# Supplementary Note: A Three-Arginine Surface on an Enterococcus HTH luxR-Type Domain and the Helical Minibinder Modelled Against It

## The arginine surface

The most distinctive residue of this site is an arginine in a target helix, with two more arginines close by. Together they give the surface a strong positive charge. The target is an HTH luxR-type domain-containing protein from Enterococcus; domains of this family typically bind DNA. The binder is a 77-residue helical minibinder. All structures and binding outcomes below are computed, not measured, and any of them may be mistaken.

Target sequence: MKTEFAGITSYFQNEVKKYRVDLVVNRKHYQKRGFTTLESARKYRNELEEKYKKTVQVNADDIVRTYLNSSSIRETAIHHDMSRQKVRKILITEGVYSTPQSVKINELLASGYTTQEVADKLSVTVGTVNNLAAYRKGEYDVGKK

Starting binder sequence: NEKMEELLQEFFEALEEWEKKGGSKQELMSIAEMGIIDLKEDFSEEDIKEGAKVAKEIAKEMGRYEEAFDILEKLLQ

A model of the two together, with the target as the first chain:
Amino acid sequence: MKTEFAGITSYFQNEVKKYRVDLVVNRKHYQKRGFTTLESARKYRNELEEKYKKTVQVNADDIVRTYLNSSSIRETAIHHDMSRQKVRKILITEGVYSTPQSVKINELLASGYTTQEVADKLSVTVGTVNNLAAYRKGEYDVGKK
Amino acid sequence: NEKMEELLQEFFEALEEWEKKGGSKQELMSIAEMGIIDLKEDFSEEDIKEGAKVAKEIAKEMGRYEEAFDILEKLLQ
Repeated sequence: MKTEFAGITSYFQNEVKKYRVDLVVNRKHYQKRGFTTLESARKYRNELEEKYKKTVQVNADDIVRTYLNSSSIRETAIHHDMSRQKVRKILITEGVYSTPQSVKINELLASGYTTQEVADKLSVTVGTVNNLAAYRKGEYDVGKK
Repeated sequence: NEKMEELLQEFFEALEEWEKKGGSKQELMSIAEMGIIDLKEDFSEEDIKEGAKVAKEIAKEMGRYEEAFDILEKLLQ
């Protein structure tokens, strides 16, 4: 097999050159084979990337609305094609989602402790602190309105 | 169920990336902590424990990531 482009390889079936698309997009693996031209394989790959990697200008109001309708961070993230971490942080920032842990984290951060100091105080990883921390003013672009 | 399978698949993908980056213990703890947070947003602790048990059996058959599931189980206690 020969790599022709990222995620596209060629192979021979009955002496006919064919192409296979093999792509990971948003943590999902997509495979399709049997393309008879490179152009058709590239079109399929490009359509997958466009469909699942599109950047949408989504303001916080839209994200909050989806969350309030679904009560699910996972569904909200899927609907807006965003990571759960980003959605969670937006909802915490907007004041519509919290846990006892996120409240403690954000109170300590507001008091001036670093993320490492908060992690140490609460016996969690820095990754957990970052995932549950509200965005600071100016950190997220609310490509809104 | 299908939602649980998707979240566990994402957990395995995070473990694969972790392994490629050198597999630090600190990062492994973070991945496990975040996996619990993600699952608790959609599932009960009983469902999470059952899903984690199945995922641990898969990891055991693969011969990889068993430590990650030991950490996950401890966090669920």

The central arginine is R88 of the target, and its neighbours are R74 and R84. In the starting model, acidic residues on two binder helices face all three. On helix 1, E6 pairs with the target's R74 and E10 with its R84. On helix 2, D38 pairs with R84 and R88, and E41 with R88. Further along helix 2, S30 and E33 meet the target's threonine-rich loop around T125, while M34 and I37 lie against target residues N131 and L132. Each variant below is compared with the reference, the best design up to that point.

## The middle of helix 2

The first edit is I to F at position 37, on binder helix 2. In the reference, I37 rests against the target's L132. If I37F is made, the binder is predicted to bind the target much worse, so the reference is unchanged. The model no longer settles on a reliable placement, which leaves no new contacts to read. Phenylalanine is bulkier than isoleucine, and its flat ring may not fit the same space.

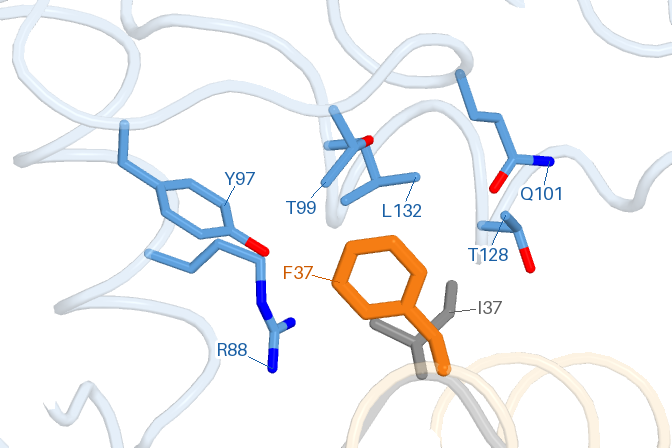
I to F at position 37, with the old side chain in gray, the new one in orange and target residues R88, Y97, T99, Q101, T128 and L132 in blue. Dashes in these pictures mark polar contacts in a single prediction; the text counts only contacts that most of the models share.

The next edit is S to Y at position 30, near the start of helix 2. S30 is small and touches only T125 of the target. S30Y leaves the binder's predicted hold on the target tighter than the reference's, and the variant becomes the new reference. Y30 now reaches T125, G127 and T128 of the target. The likely reason is size: a broad aromatic side chain covers surface that serine cannot.

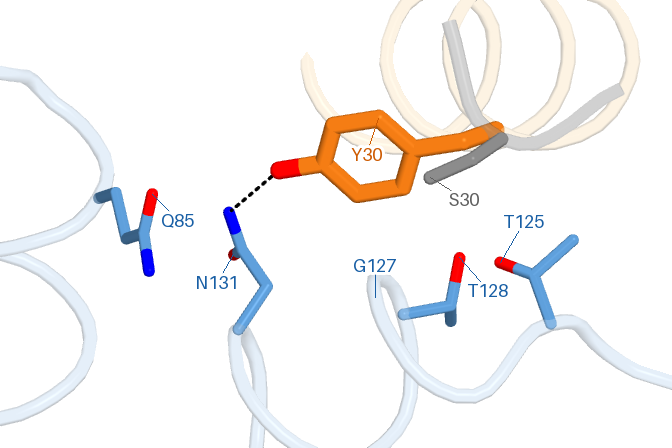
S to Y at position 30, shown with target residues Q85, T125, G127, T128 and N131.

Three helix 2 edits come together next: Y to P at position 30, M to L at position 34 and I to T at position 37. In the reference, Y30 covers T125, G127 and T128 of the target, M34 touches N131, and I37 lies against R88 and L132. The consequence of this triple edit for complex formation is, by prediction, a large loss, and the reference stands. No dependable placement emerges. Proline tends to disrupt helices, which may contribute, but the three edits are not separated here.

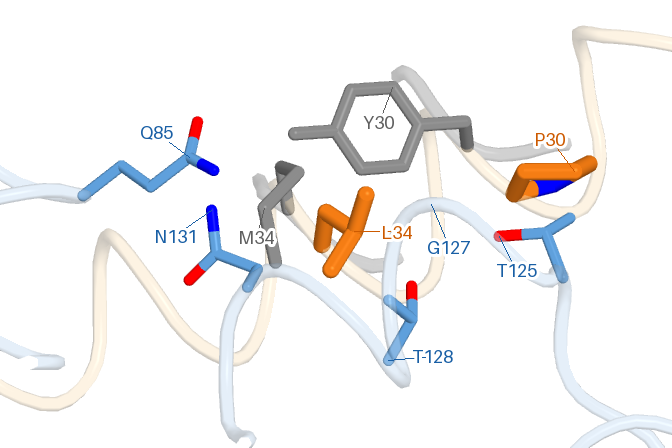
Y to P at position 30 and M to L at position 34, with the variant laid onto the earlier design's pose, near target residues Q85, T125, G127, T128 and N131.

The following variant pairs M to N at position 34 with E to D at position 41. M34 touches the target's N131 through nonpolar contact. E41 pairs with R88, lies against I73 and Y97, and hydrogen-bonds to Y97. If both edits are made, the binder is predicted to bind the target better, and they are carried forward. N34 now hydrogen-bonds to N131. D41 keeps I73 and the salt bridge to R88 but gives up Y97, while I37 gains contact with T128 and N131. Matching a polar side chain to the polar N131 may help, though the pair cannot be credited separately.

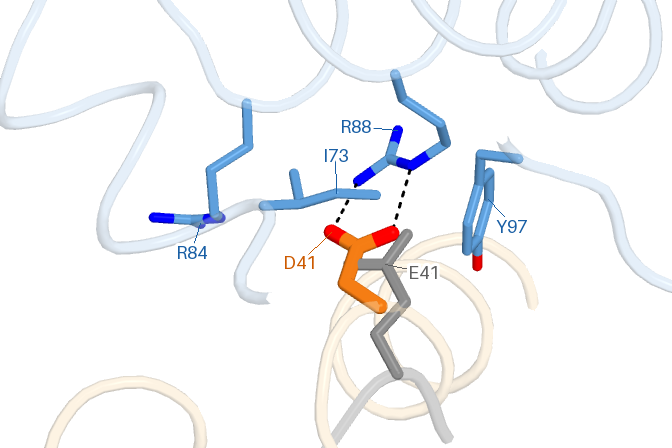
E to D at position 41, shown with target residues I73, R84, R88 and Y97.

## The ends of helices 1 and 2

Here the edits are K to R at position 3, K to G at position 40 and D to S at position 41. K3 pairs with the target's E75 and lies along R74. The backbone of K40 hydrogen-bonds to Y97, and D41 pairs with R88 and touches I73. Together the edits leave the binder's predicted hold on the target much looser than the reference's, and they are dropped. The binder shifts on the target; R3 and G40 have no lasting contact, and S41 only grazes S83. Y30 also loses T128 and its hydrogen bond to N131. Uncharged serine cannot form a salt bridge with R88, one plausible factor among the three edits.

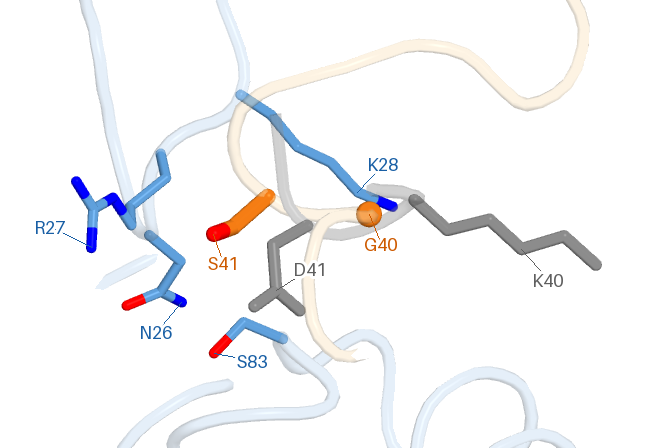
D to S at position 41 and K to G at position 40, with the old binder laid onto the new pose, near target residues N26, R27, K28 and S83.

The next variant combines E to K at position 2, Q to N at position 26 and K to Q at position 40. In the reference, E2 has no steady contact with the target, Q26 makes only slight contact with T125, and K40 hydrogen-bonds to Y97 through its backbone. The consequence for complex formation is, by prediction, a gain, and all three edits enter the reference. Yet the contacts at these positions stay the same, including the backbone bond from position 40. They do not explain the gain or show which edit matters.

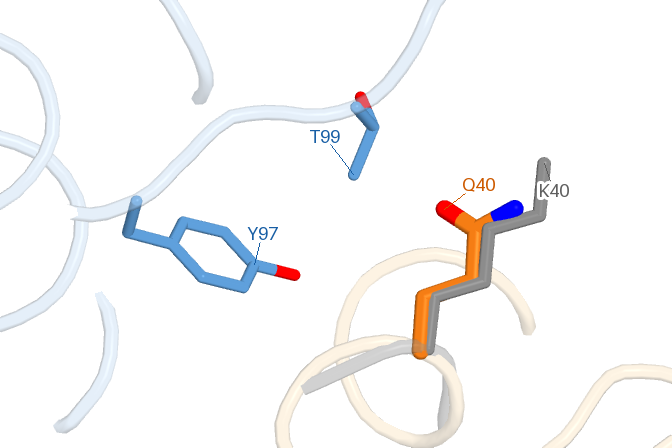
K to Q at position 40, shown with target residues Y97 and T99.

## The loops and the outer helix faces

F to A at position 43 is now joined by R to K at position 64. Both residues sit in binder loops, and neither steadily touches the target. If the two are made, the binder is predicted to bind the target much worse, and the reference is kept. The model gives no trustworthy placement. Since no direct contact is at stake, the cause may lie within the binder, where removing a large aromatic side chain could weaken its own packing.

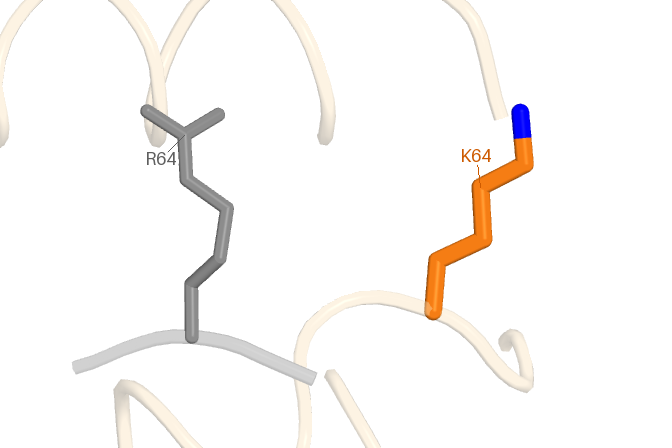
R to K at position 64, with the variant laid onto the earlier design's pose and no target residue near enough to be drawn.

Two other positions away from the target change next: E to D at position 19 on helix 1 and E to I at position 45 on helix 3. Neither glutamate has a steady target contact. The pair leaves the binder's predicted hold on the target much looser than the reference's, so neither edit is kept. The new residues do not touch the target either, and the contacts offer no reason.

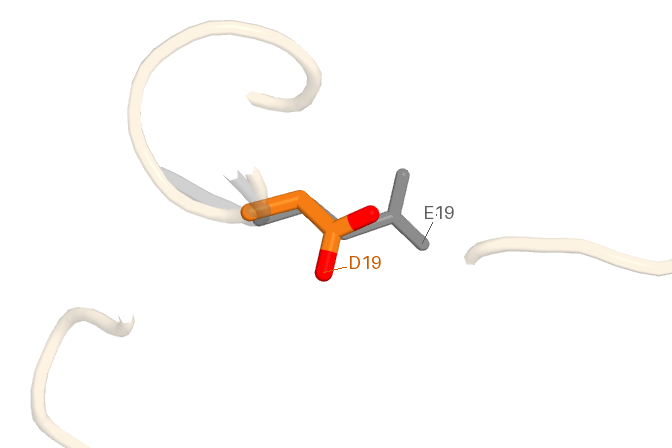
E to D at position 19, with no target residue near enough to be drawn.

F to A at position 43 appears again, this time with E to K at position 61 on helix 3. Neither original side chain meets the target. The consequence for complex formation is, by prediction, a large loss, and the reference remains. D42 picks up contact with the target's I73, which evidently does not compensate. The loss of aromatic bulk at position 43 again offers a possible internal cause, but E61K could also contribute.

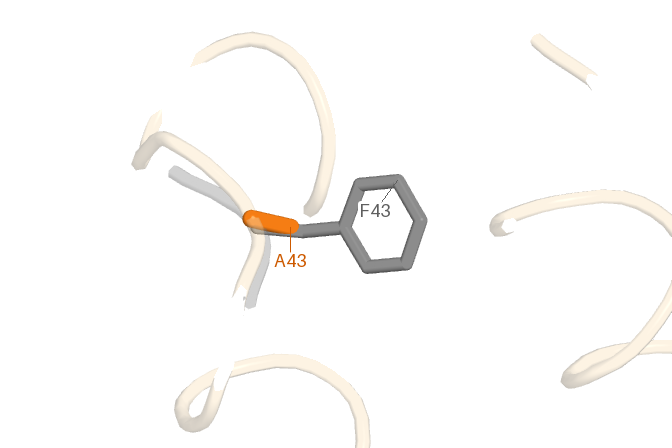
F to A at position 43, with no target residue near enough to be drawn.

## Both helices against the arginines

The next variant takes E to Y at position 10 and I to L at position 37. E10 pairs with the target's R84, while I37 touches R88, T128, N131 and L132. If both are made, the binder is predicted to bind the target worse, and the reference holds. Y10 only brushes R84, and L37 keeps only L132. The salt bridges from K3 to E75 and from E6 to R74 also disappear, although D42 gains one to R84. Neutral tyrosine cannot replace glutamate's charge, but the change at position 37 may matter too.

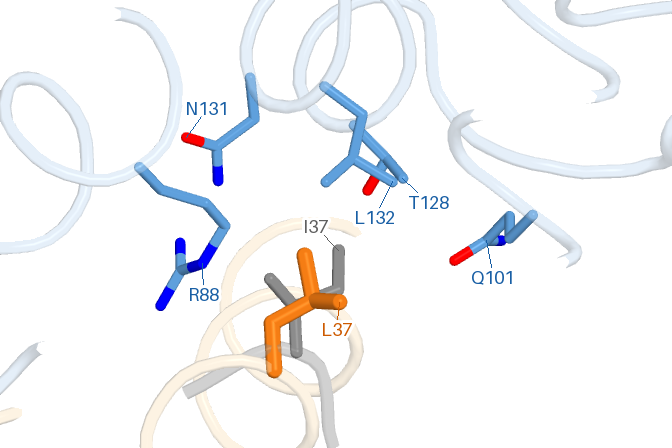
I to L at position 37, shown with target residues R88, Q101, T128, N131 and L132.

Three edits follow: E to D at position 19, D to I at position 42 and R to K at position 64. Only D42 has steady target contacts, hydrogen-bonding to S72 and to the backbone of I73 and R74. The trio leaves the binder's predicted hold on the target looser than the reference's, and it is set aside. I42 merely skims R74. Y30 loses its bond to N131, and I37 loses T128 and N131. Isoleucine's side chain cannot hydrogen-bond, which probably contributes, though the other two edits are not ruled out.

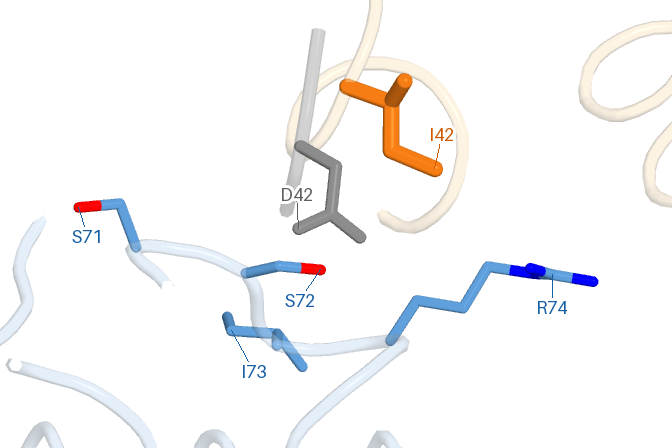
D to I at position 42, shown with target residues S71, S72, I73 and R74.

Arginine then enters at two positions: L to R at position 7 and I to R at position 37. L7 lightly touches the target's R84, and I37 sits among R88, T128, N131 and L132. The consequence for complex formation is, by prediction, a large loss, and the reference is unchanged. R7 lies close to the target's R74, and R37 close to its R88. Repulsion between like charges is a likely reason, even though R37 gains a hydrogen bond to T128. The two edits remain unseparated.

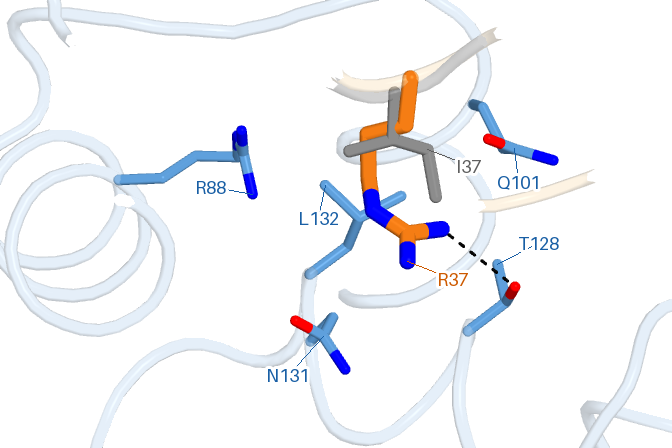
I to R at position 37, shown with target residues R88, Q101, T128, N131 and L132.

## The threonine loop and the helix 1 face

At position 33 on helix 2, E to M is tried alone. E33 lies against V124 and T125 of the target and hydrogen-bonds to the side chains of T125 and T128 and to the backbone of T125. If E33M is made, the binder is predicted to bind the target much worse, and E33 stays. M33 touches V124 and T128 but makes no hydrogen bond, and Y30 loses T128 and N131. Methionine's nonpolar side chain is a poor substitute for glutamate in this polar loop.

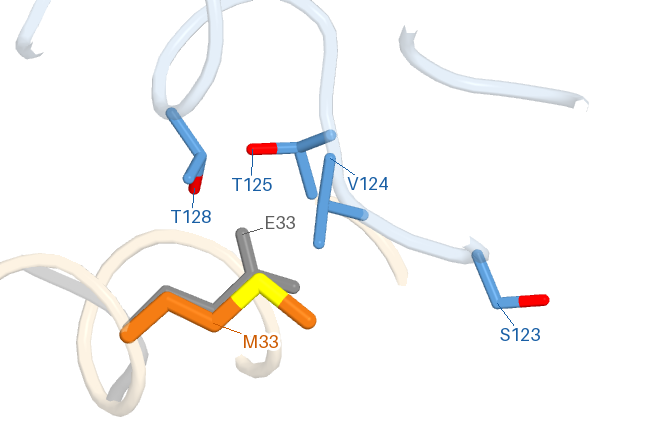
E to M at position 33, shown with target residues S123, V124, T125 and T128.

E to I at position 45 now stands alone. E45 has no steady contact with the target. The edit leaves the binder's predicted hold on the target much looser than the reference's, and it is rejected. I45 does not reach the target, although Y30 loses T128. The contacts do not show how so distant a change has this effect, but E45I is evidently enough by itself to produce a large predicted loss.

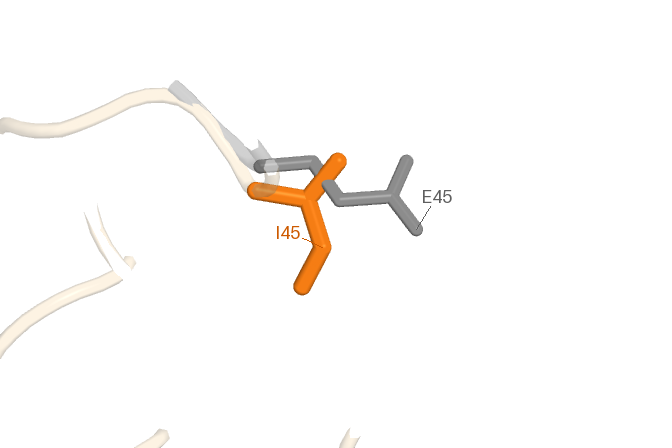
E to I at position 45, with no target residue near enough to be drawn.

L to A at position 7 is also a single edit. L7 makes only light contact with the target's R84. The consequence for complex formation is, by prediction, a loss, and leucine is retained. A7 just grazes R74. E6 loses its salt bridge to R74, while E10 and D42 each gain one. With charged contacts rearranged rather than simply lost, the contacts give no clear reason.

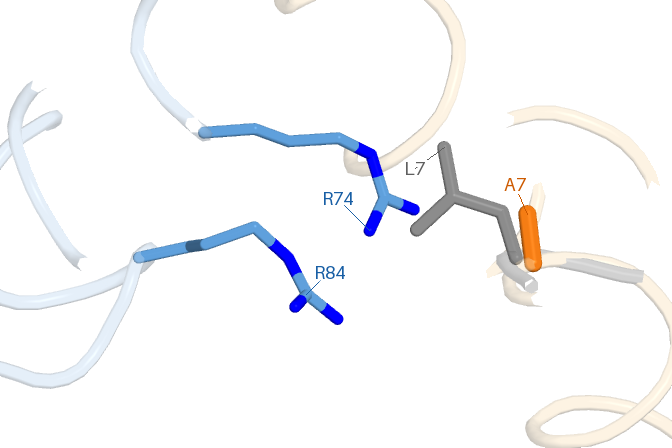
L to A at position 7, shown with target residues R74 and R84.

The last variant joins G to A at position 35, F to A at position 43 and I to L at position 71. None of the original residues steadily touches the target. If all three are made, the binder is predicted to bind the target much worse, and the reference stands. M29 gains contact with V124, but none of the edited residues reaches the target. The contacts do not explain the loss or divide it among the edits.

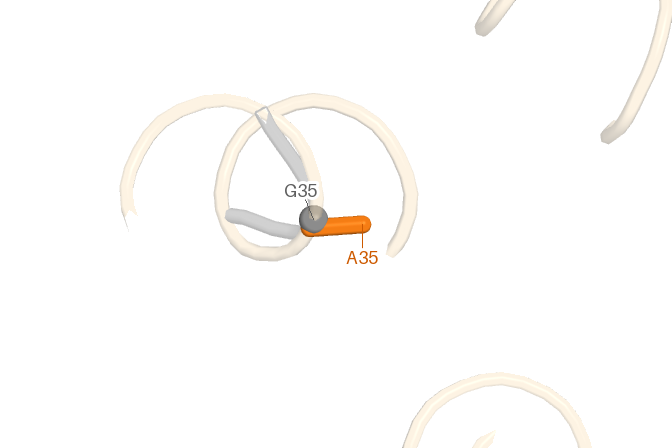
G to A at position 35, with no target residue near enough to be drawn.

## The overall best design

The best design is therefore the reference carrying E2K, Q26N, S30Y, M34N, K40Q and E41D. It is predicted to bind much better than the starting binder.

Final binder sequence: NKKMEELLQEFFEALEEWEKKGGSKNELMYIAENGIIDLQDDFSEEDIKEGAKVAKEIAKEMGRYEEAFDILEKLLQ

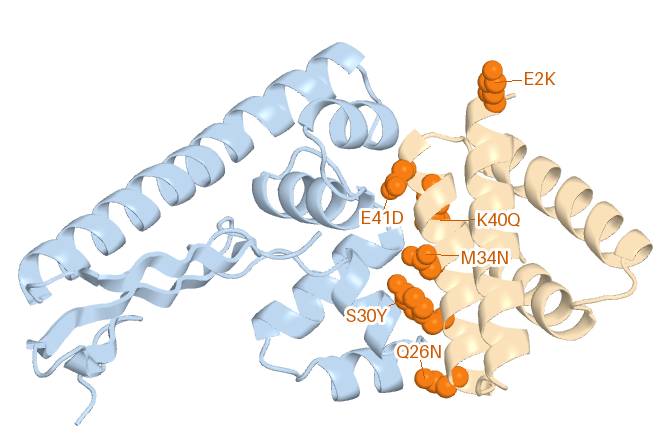
The whole final complex, with the target in pale blue, the binder in pale orange and the side chains that differ from the start as orange spheres.

## What this target wants from a binder

The predictions favor acidic side chains facing the target's arginines: E6 toward R74, E10 toward R84, D38 toward R84 and R88, and D41 toward R88. K3 suits the one acidic neighbour, E75. D42 serves a different role, hydrogen-bonding around S72 to R74. Variants that lose charge or polarity at positions 10, 41 or 42 all fare worse, though always alongside other edits.

At the threonine loop, the clearest lessons come from single edits: a large aromatic at position 30, and a glutamate at position 33 that can hydrogen-bond to T125 and T128. Asparagine at position 34 suits N131, but its benefit is not isolated from E41D. Isoleucine remains the best choice tried at position 37. Phenylalanine alone is predicted to be much worse there, while threonine, leucine and arginine appear only in losing combinations.

The predictions advise against placing positive charge beside R74 or R88, or proline at position 30, though neither was tested alone. They also favor caution away from the interface. E45I and L7A each weaken predicted binding alone, and every combination containing F43A does so strongly. A residue that never touches the target may still matter, perhaps by supporting the binder's own shape.